Mutating a nanobody against a short chain dehydrogenase

The target is a short chain dehydrogenase from Gammaproteobacteria, possibly just one domain of it: MIDESTGMTPGVRYEIENRERVEPFAGFFLDGKYYLTPELQTAIGWLEGNRFIYDELDPEGEPVFQDRVAGTIKDLKLTLSDGMTLDIQPIAGT

The starting nanobody, numbered sequentially along the chain: EVQLVESGGGVVQPGGSLRLSCAASGSISGILVMAWYRQAPGKQRELVALIIGGGRTDSADSVKGRFTISRVNAKDTVYLQMNSLRPEDTALYYCYMFTFEDFRGRSYWGQGTLVTVSS

Structure prediction before any mutation:
Amino acid sequence: MIDESTGMTPGVRYEIENRERVEPFAGFFLDGKYYLTPELQTAIGWLEGNRFIYDELDPEGEPVFQDRVAGTIKDLKLTLSDGMTLDIQPIAGT
Amino acid sequence: EVQLVESGGGVVQPGGSLRLSCAASGSISGILVMAWYRQAPGKQRELVALIIGGGRTDSADSVKGRFTISRVNAKDTVYLQMNSLRPEDTALYYCYMFTFEDFRGRSYWGQGTLVTVSS
Repeated sequence: MIDESTGMTPGVRYEIENRERVEPFAGFFLDGKYYLTPELQTAIGWLEGNRFIYDELDPEGEPVFQDRVAGTIKDLKLTLSDGMTLDIQPIAGT
Repeated sequence: EVQLVESGGGVVQPGGSLRLSCAASGSISGILVMAWYRQAPGKQRELVALIIGGGRTDSADSVKGRFTISRVNAKDTVYLQMNSLRPEDTALYYCYMFTFEDFRGRSYWGQGTLVTVSS
């Protein structure tokens, strides 16, 4: 279940607006998970409530942190830990 | 400047196997994704397989059951084991790492290693 405060609707794909910081975020949110591409079924991040969570790897591929918070989502805005905000919008034809 | 270096490409007959390796030439921090992409002549680059945080892996439907992305316990680099190779797997294979540090995303690409599947 998606936290209502995020502004996201179940079954709808959402993208982060393409800005300098978000080129690698060219994926999409769907049902509380974040995916790099439609062809892959494994999420690279997820929501816990309105918190956007991910794990990191070191250069050898070993996990470095558990559940690193990228930011929070409220009303289709992702607020990063440094305070910067990015807009989230639905992808047409989802 | 950090560079990713692939190895293990070559020429192999259909049904054969190859194992690709990727190593970073320097220090990279904040890695979110390690992956392999491929690009055949005249086609767009496509994601083949990835490892994300927590060690979870995934692969494209076209290679599921044939290709396995992995790393070894000795903290070696990431590997792509390719089995049951087909002519359509012929492509330039790229190692890829994506970092997300202080909310600055950065992509690192290798130069590619050529895999040719033909008799």

All structures here are computed models of target and binder, and every binding outcome is a prediction drawn from them.

The first trial puts p.Ile51Asn/p.Gly53Leu into the nanobody's CDR2. The starting design has no reliable placement on the target, so neither old residue has known partners. The pair is predicted to be harmful. The variant cannot be placed either, leaving no contacts to explain the result, and the starting design remains the incumbent.

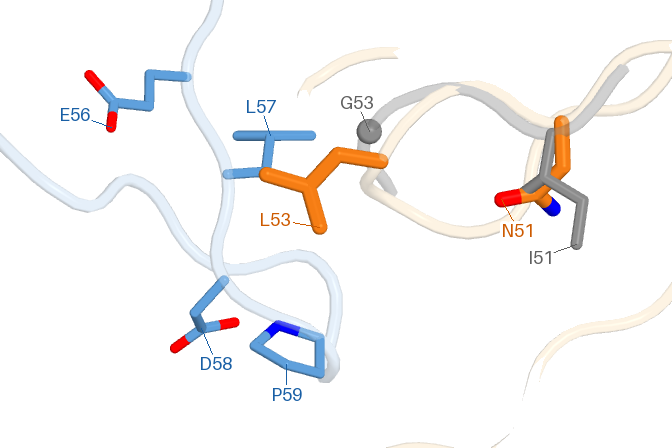
Binder p.Ile51Asn/p.Gly53Leu near target Glu56, Leu57, Asp58 and Pro59, with the old binder laid onto the new pose, old side chains gray, new ones orange and target residues blue. Dashes in these pictures mark polar contacts in a single prediction; the discussion ignores those that don't recur across predictions.

Next, p.Asp58Tyr/p.Asp102Tyr trades acids in CDR2 and CDR3 for aromatics, again with no dependable contacts to start from. The prediction is that this is harmful. Tyrosines offer plenty of surface to bury, but these do not settle the binder on any site, and both are dropped.

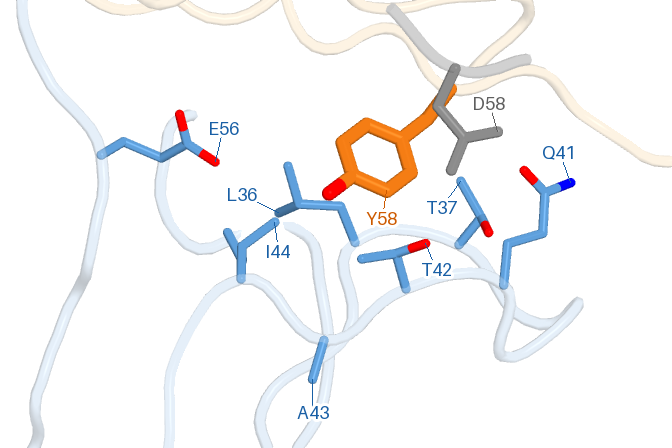
Binder p.Asp58Tyr with target Leu36, Thr37, Gln41 to Ile44 and Glu56, the old binder laid onto the new pose.

With p.Phe103Tyr/p.Gly105Glu, two CDR3 residues of unknown contacts gain polar groups. This trial is predicted to be helpful and becomes the incumbent. A defined complex appears, with binder Tyr103 resting on target Ser81 and Asp82. Binder Glu105 lies among target Phe25, Tyr34 and Tyr54, hydrogen bonding to both tyrosines and the backbone of Ala26. A carboxylate held by such donors could well anchor the loop, though the two mutations share the credit.

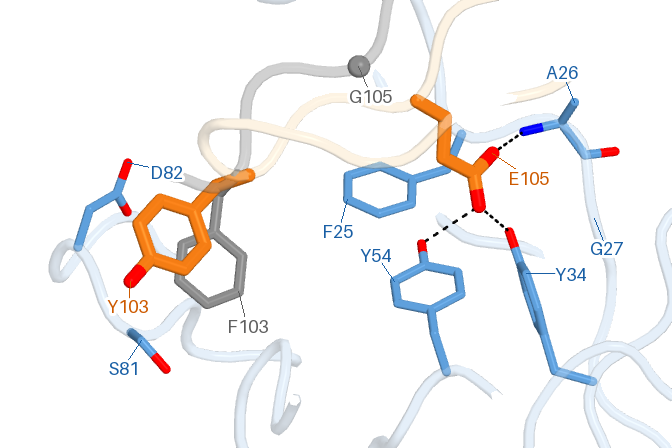
Binder p.Phe103Tyr/p.Gly105Glu with target Phe25, Ala26, Gly27, Tyr34, Tyr54, Ser81 and Asp82.

The mutations p.Tyr103Phe/p.Glu105Ser revisit those positions, removing the hydroxyl from the ring beside target Ser81 and Asp82 and shortening the residue among the target's tyrosines. They are predicted to be harmful. The placement becomes uncertain again, plausibly because serine cannot reach the partners that glutamate holds.

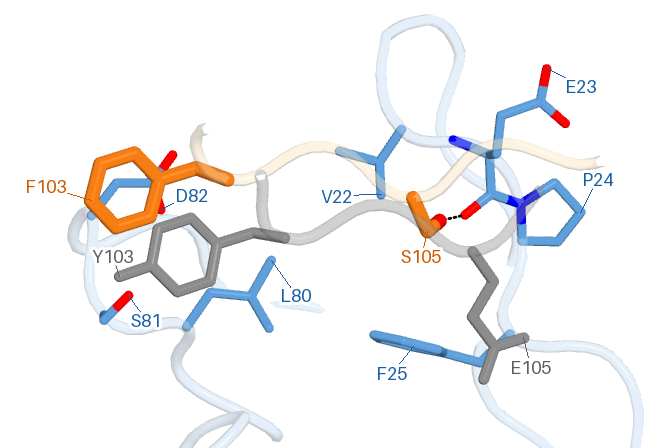
Binder p.Tyr103Phe/p.Glu105Ser with target Val22 to Phe25 and Leu80 to Asp82.

In p.Gly54Arg/p.Glu105Ser, the same loss of glutamate accompanies a change at a CDR2 glycine that only grazes target Leu57 and Asp58. The combination is predicted to be very harmful, and no credible complex survives. Serine at binder 105 is common to this trial and the previous one, which casts suspicion on it, but the bulky arginine may add trouble of its own.

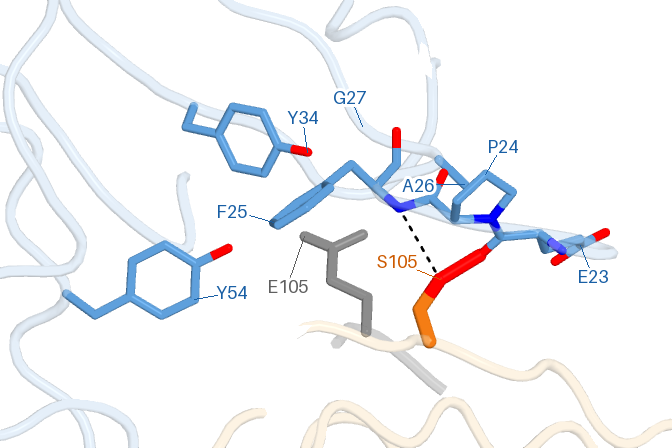
Binder p.Glu105Ser with target Glu23 to Gly27, Tyr34 and Tyr54.

The trial p.Leu32Tyr/p.Tyr103Asn enlarges a CDR1 leucine lying against target Tyr54 and shrinks the tyrosine on target Ser81 and Asp82. A harmful effect is predicted. The binder loses its defined position even with Glu105 intact, so the glutamate is not sufficient. Crowding at binder 32 or lost surface at 103 could each be responsible.

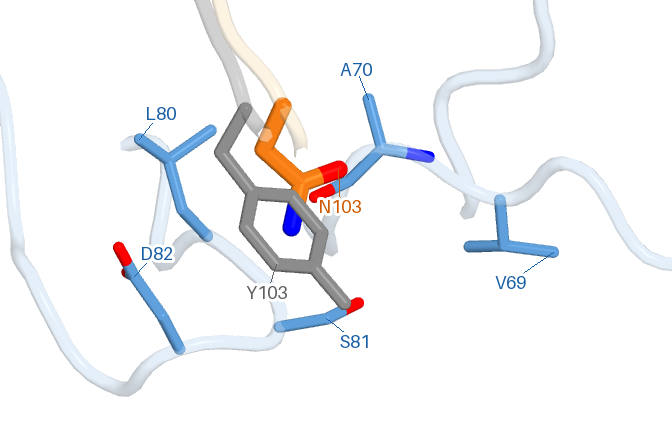
Binder p.Tyr103Asn with target Val69, Ala70 and Leu80 to Asp82, the variant laid onto the earlier design's pose.

Then p.Gly54Lys/p.Tyr103Phe alters the glycine near target Leu57 and Asp58 and the tyrosine over target Ser81 and Asp82. This is predicted to be harmful, and the docking is again unresolved. Lysine might have paired with the target's aspartate, but a loop glycine often allows a turn that other residues strain. Phenylalanine at binder 103 is just as possible a cause.

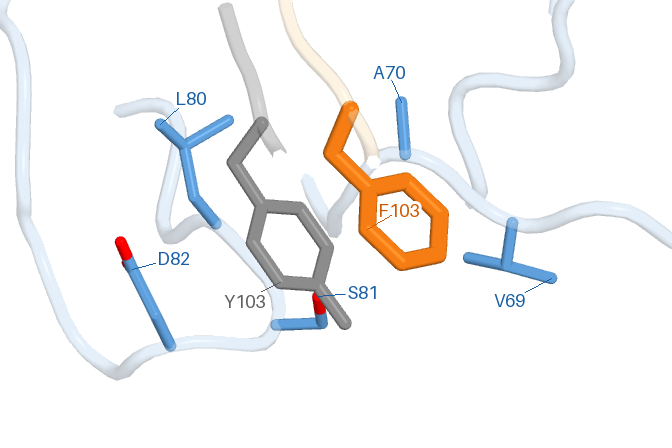
Binder p.Tyr103Phe with target Val69, Ala70 and Leu80 to Asp82.

With p.Asp58Glu/p.Tyr103Leu, a CDR2 aspartate that hydrogen bonds to the backbone of target Gln41 grows by a methylene, and the residue on target Ser81 and Asp82 becomes aliphatic. The pair is predicted to be helpful and is carried forward. Binder Glu58 lies along target Leu40 and Gln41, bonding to the backbones of Gln41 and Thr42 and to the Thr42 side chain. The extra reach probably lets the carboxylate engage this loop more fully. Binder Leu103 keeps the old partners and adds target Leu80 and a backbone hydrogen bond to target Arg21, so either mutation could contribute.

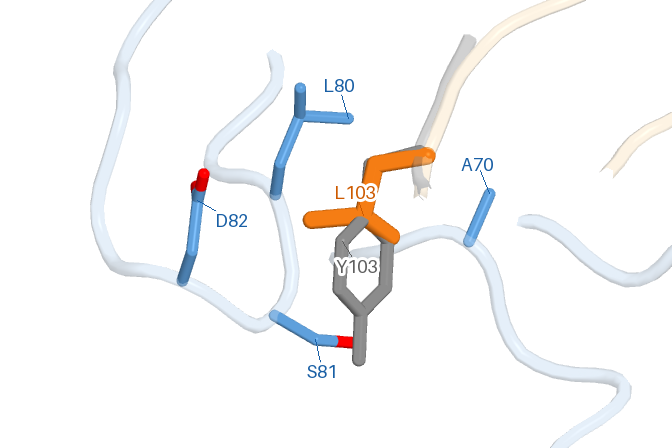
Binder p.Tyr103Leu with target Ala70, Leu80, Ser81 and Asp82.

The pair p.Ile52Val/p.Arg106His trims a CDR2 contact with target Thr42 and replaces a CDR3 arginine salt bridged to target Glu23. It is predicted to be harmless, with no real gain, so the incumbent stays. Binder Val52 still meets Thr42, as binder Arg56 now does, and His106 lies against Glu23 and hydrogen bonds to it. Both substitutes seem to preserve enough of the original job.

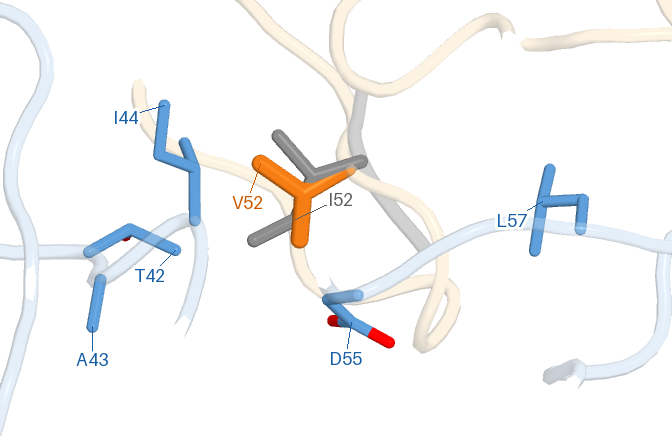
Binder p.Ile52Val with target Thr42, Ala43, Ile44, Asp55 and Leu57.

In p.Leu50Phe/p.Arg104Asp, the old CDR2 leucine touches target Leu40, while the old CDR3 arginine sits close to the like charge of target Arg21. The result is predicted to be strongly harmful. No trustworthy arrangement remains, although reversing the charge might have relieved a repulsion. Phenylalanine may be too bulky, or aspartate may be unwelcome on a loop that runs past target Asp82.

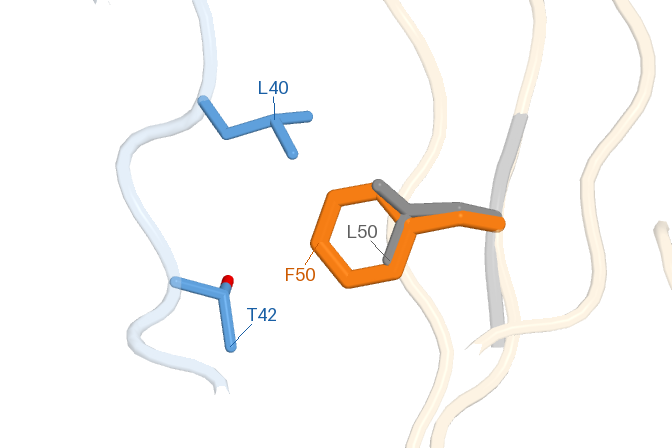
Binder p.Leu50Phe with target Leu40 and Thr42, the variant laid onto the earlier design's pose.

The mutations p.Gly53Arg/p.Glu105Met replace a CDR2 glycine skimming target Asp55, Glu56 and Leu57, and the glutamate bonded to target Ala26, Tyr34 and Tyr54. These are predicted to be very harmful, and the binder has no settled position. Methionine has the length to reach the aromatics but is a poor hydrogen bond acceptor, which suggests that filling the space is not enough. The lost glycine confounds that reading.

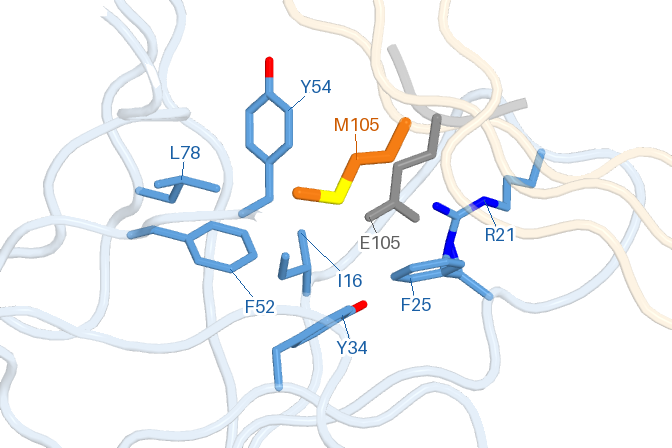
Binder p.Glu105Met with target Ile16, Arg21, Phe25, Tyr34, Phe52, Tyr54 and Leu78.

Next, p.Leu50Glu/p.Arg106Ser changes the leucine against target Leu40 and the arginine paired with target Glu23. The models predict a very harmful effect. Binder Glu50 still touches Leu40, but Ser106 hardly reaches Glu23. Binder Ile52 picks up target Ile44, while binder Glu58 loses Leu40 and its bonds to the backbone of target Gln41 and Thr42. A second acid on a hydrophobic patch may displace Glu58, adding to the cost of the lost salt bridge.

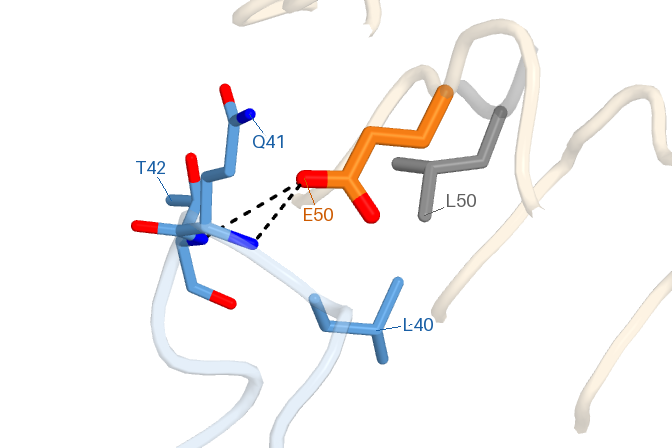
Binder p.Leu50Glu with target Leu40, Gln41 and Thr42.

With p.Ile52Leu/p.Phe98Gly, the residue on target Thr42 changes its branching, and a CDR3 ring that contacts target Ala26, Leu36 and Ile44 is removed. This is predicted to be severely harmful. Binder Leu52 touches target Thr42 and Glu56, but Gly98 holds nothing steadily and the nanobody shifts. Despite new contacts elsewhere, binder Arg56 loses its salt bridge to target Asp55, and binder Leu103 lets go of target Arg21 and Leu80. A cavity left by the ring is a likely cause.

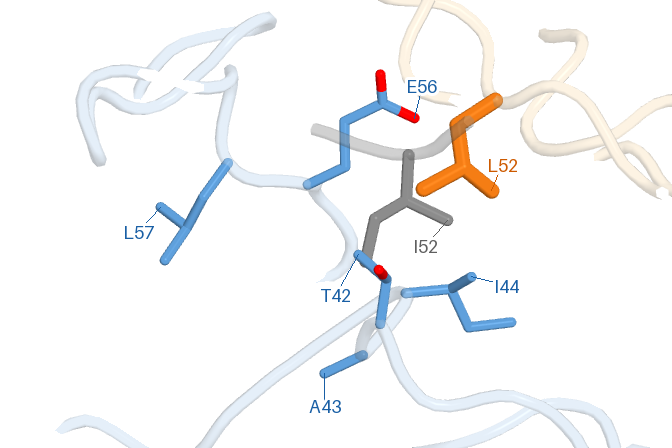
Binder p.Ile52Leu with target Thr42, Ala43, Ile44, Glu56 and Leu57.

The trial p.Phe98Leu/p.Leu103Tyr replaces that same ring with a smaller hydrophobe and restores tyrosine where leucine meets target Arg21, Leu80, Ser81 and Asp82. It is predicted to be helpful, giving a new incumbent. Binder Leu98 keeps only Ala26, and Tyr103 only Ser81 and Asp82, so the explanation may lie with their neighbors. Binder Arg104 leaves target Arg21, settles against Leu80 and forms a salt bridge with Asp82, while binder Leu50 gains target Thr42. That may outweigh binder Arg56 parting from target Asp55 and binder Phe100 from target Phe25.

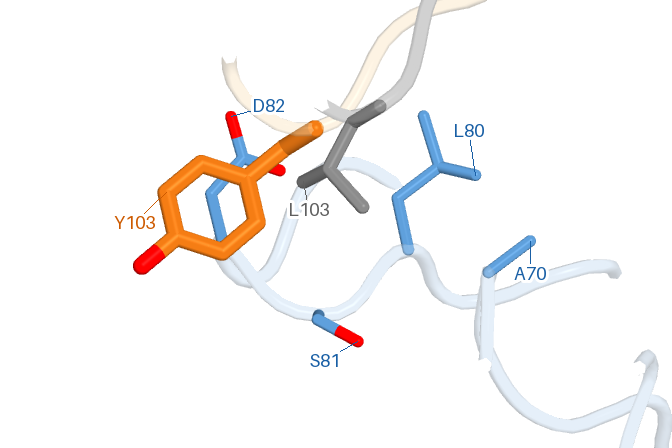
Binder p.Leu103Tyr with target Ala70, Leu80, Ser81 and Asp82.

In p.Leu32Val/p.Tyr96Asp, the leucine on target Tyr54 is shortened, and a CDR3 tyrosine resting on target Leu36 becomes an acid. The predicted effect is very harmful. Binder Val32 keeps Tyr54 and binder Phe100 regains target Phe25, but Asp96 finds no stable partner and binder Ser107 loses its backbone bond to target Glu23. Trading aromatic cover on Leu36 for a charge looks the likelier culprit.

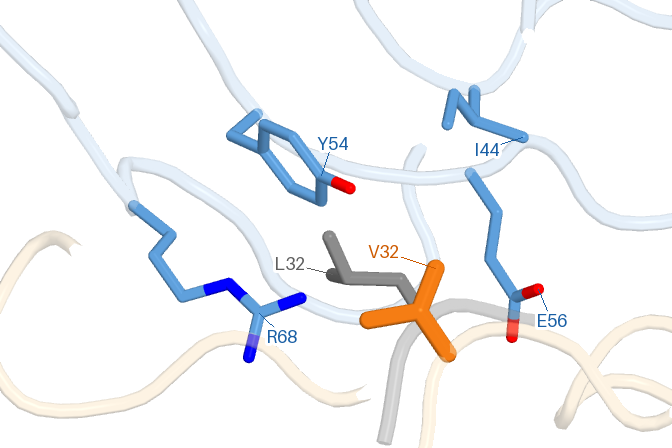
Binder p.Leu32Val with target Ile44, Tyr54, Glu56 and Arg68.

The pair p.Ile52Asp/p.Tyr103Arg brings charge to the residues that touch target Thr42 and target Ser81 and Asp82, respectively. It is predicted to be harmful. Binder Asp52 scarcely meets Thr42, and Arg103 hydrogen bonds to Ser81 without forming a salt bridge to Asp82. Binder Phe100 gains target Val69, while binder Arg104 slips off target Met84. Both charges presumably pay for shedding water and get little back.

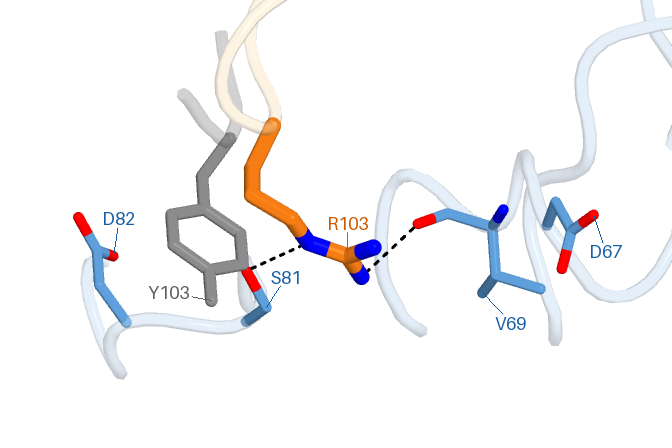
Binder p.Tyr103Arg with target Asp67, Val69, Ser81 and Asp82.

With p.Leu32Ile/p.Val33Ala, the changes fall on adjacent CDR1 residues, the leucine against target Tyr54 and the valine against target Ile44. They are predicted to be helpful, and the variant takes over as incumbent. Binder Ala33 only brushes Ile44, but Ile32 now spans both Ile44 and Tyr54. Binder Leu50 also reaches Ile44, and framework Leu47 gains target Leu36. The smaller residue at 33 seems to make room for its neighbors to close around the target's isoleucine.

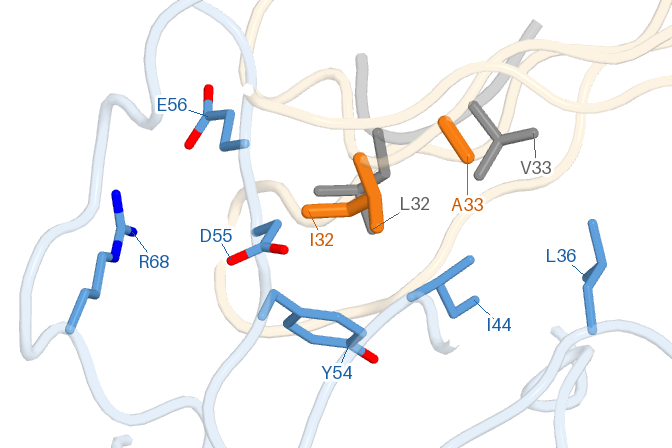
Binder p.Leu32Ile/p.Val33Ala with target Leu36, Ile44, Tyr54, Asp55, Glu56 and Arg68.

The mutations p.Ile32Leu/p.Tyr103Leu return leucine to the position spanning target Ile44 and Tyr54 and to the one over target Ser81 and Asp82. This is predicted to be very harmful. Binder Leu103 keeps both partners, but Leu32 holds only Tyr54, and binder Leu50 also loses Ile44. Each leucine has served in earlier incumbents, so context probably matters: with Val33 already reduced to alanine, Ile44 may be left poorly covered. The change at 103 could also contribute.

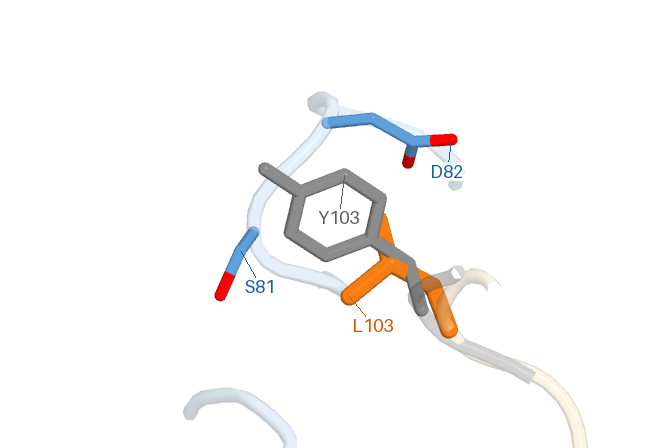
Binder p.Tyr103Leu with target Ser81 and Asp82.

The best design overall is therefore the incumbent carrying p.Leu32Ile/p.Val33Ala/p.Asp58Glu/p.Phe98Leu/p.Phe103Tyr/p.Gly105Glu. It is predicted to bind far better than the start, with a confidently modeled interface.

Its sequence is: EVQLVESGGGVVQPGGSLRLSCAASGSISGIIAMAWYRQAPGKQRELVALIIGGGRTESADSVKGRFTISRVNAKDTVYLQMNSLRPEDTALYYCYMLTFEDYRERSYWGQGTLVTVSS

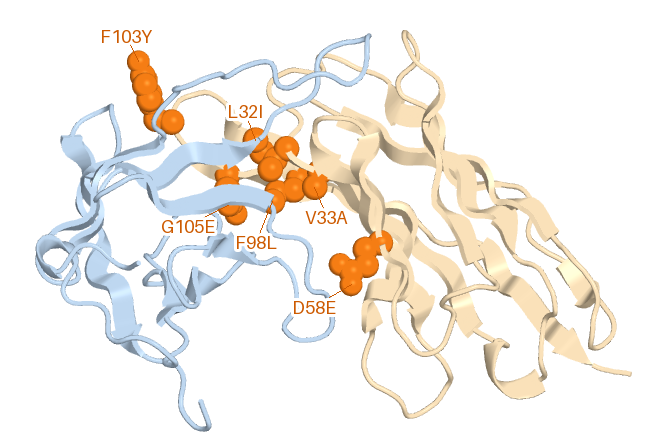
The whole final complex, with the target pale blue, the binder pale orange and side chains that differ from the start as orange spheres.

What the predictions favor against this target is a hydrophobic patch flanked by well-placed glutamates, though every trial changes two residues and individual roles remain inferences. Binder Glu105 accepts hydrogen bonds from target Tyr34, Tyr54 and the Ala26 backbone, and binder Glu58 engages the target loop at Gln41 and Thr42. Between them, target Leu36, Leu40, Thr42, Ile44 and Tyr54 suit aliphatic side chains at binder 32, 47, 50 and 52, with Tyr96 and Phe100 adding aromatic cover. Isoleucine at 32 is favored together with alanine at 33, and leucine is enough at 98.

Along CDR3, the models favor tyrosine at 103 over target Ser81 and Asp82, with leucine workable in an earlier setting. They also favor Arg104 paired with target Asp82, and arginine or perhaps histidine at 106 to meet target Glu23. They argue against replacing Glu105, putting acids at binder 50, 52, 96 or 104, adding bulk at 32, 50 or glycines 53 and 54, and stripping 98 or 106 down to a very small residue.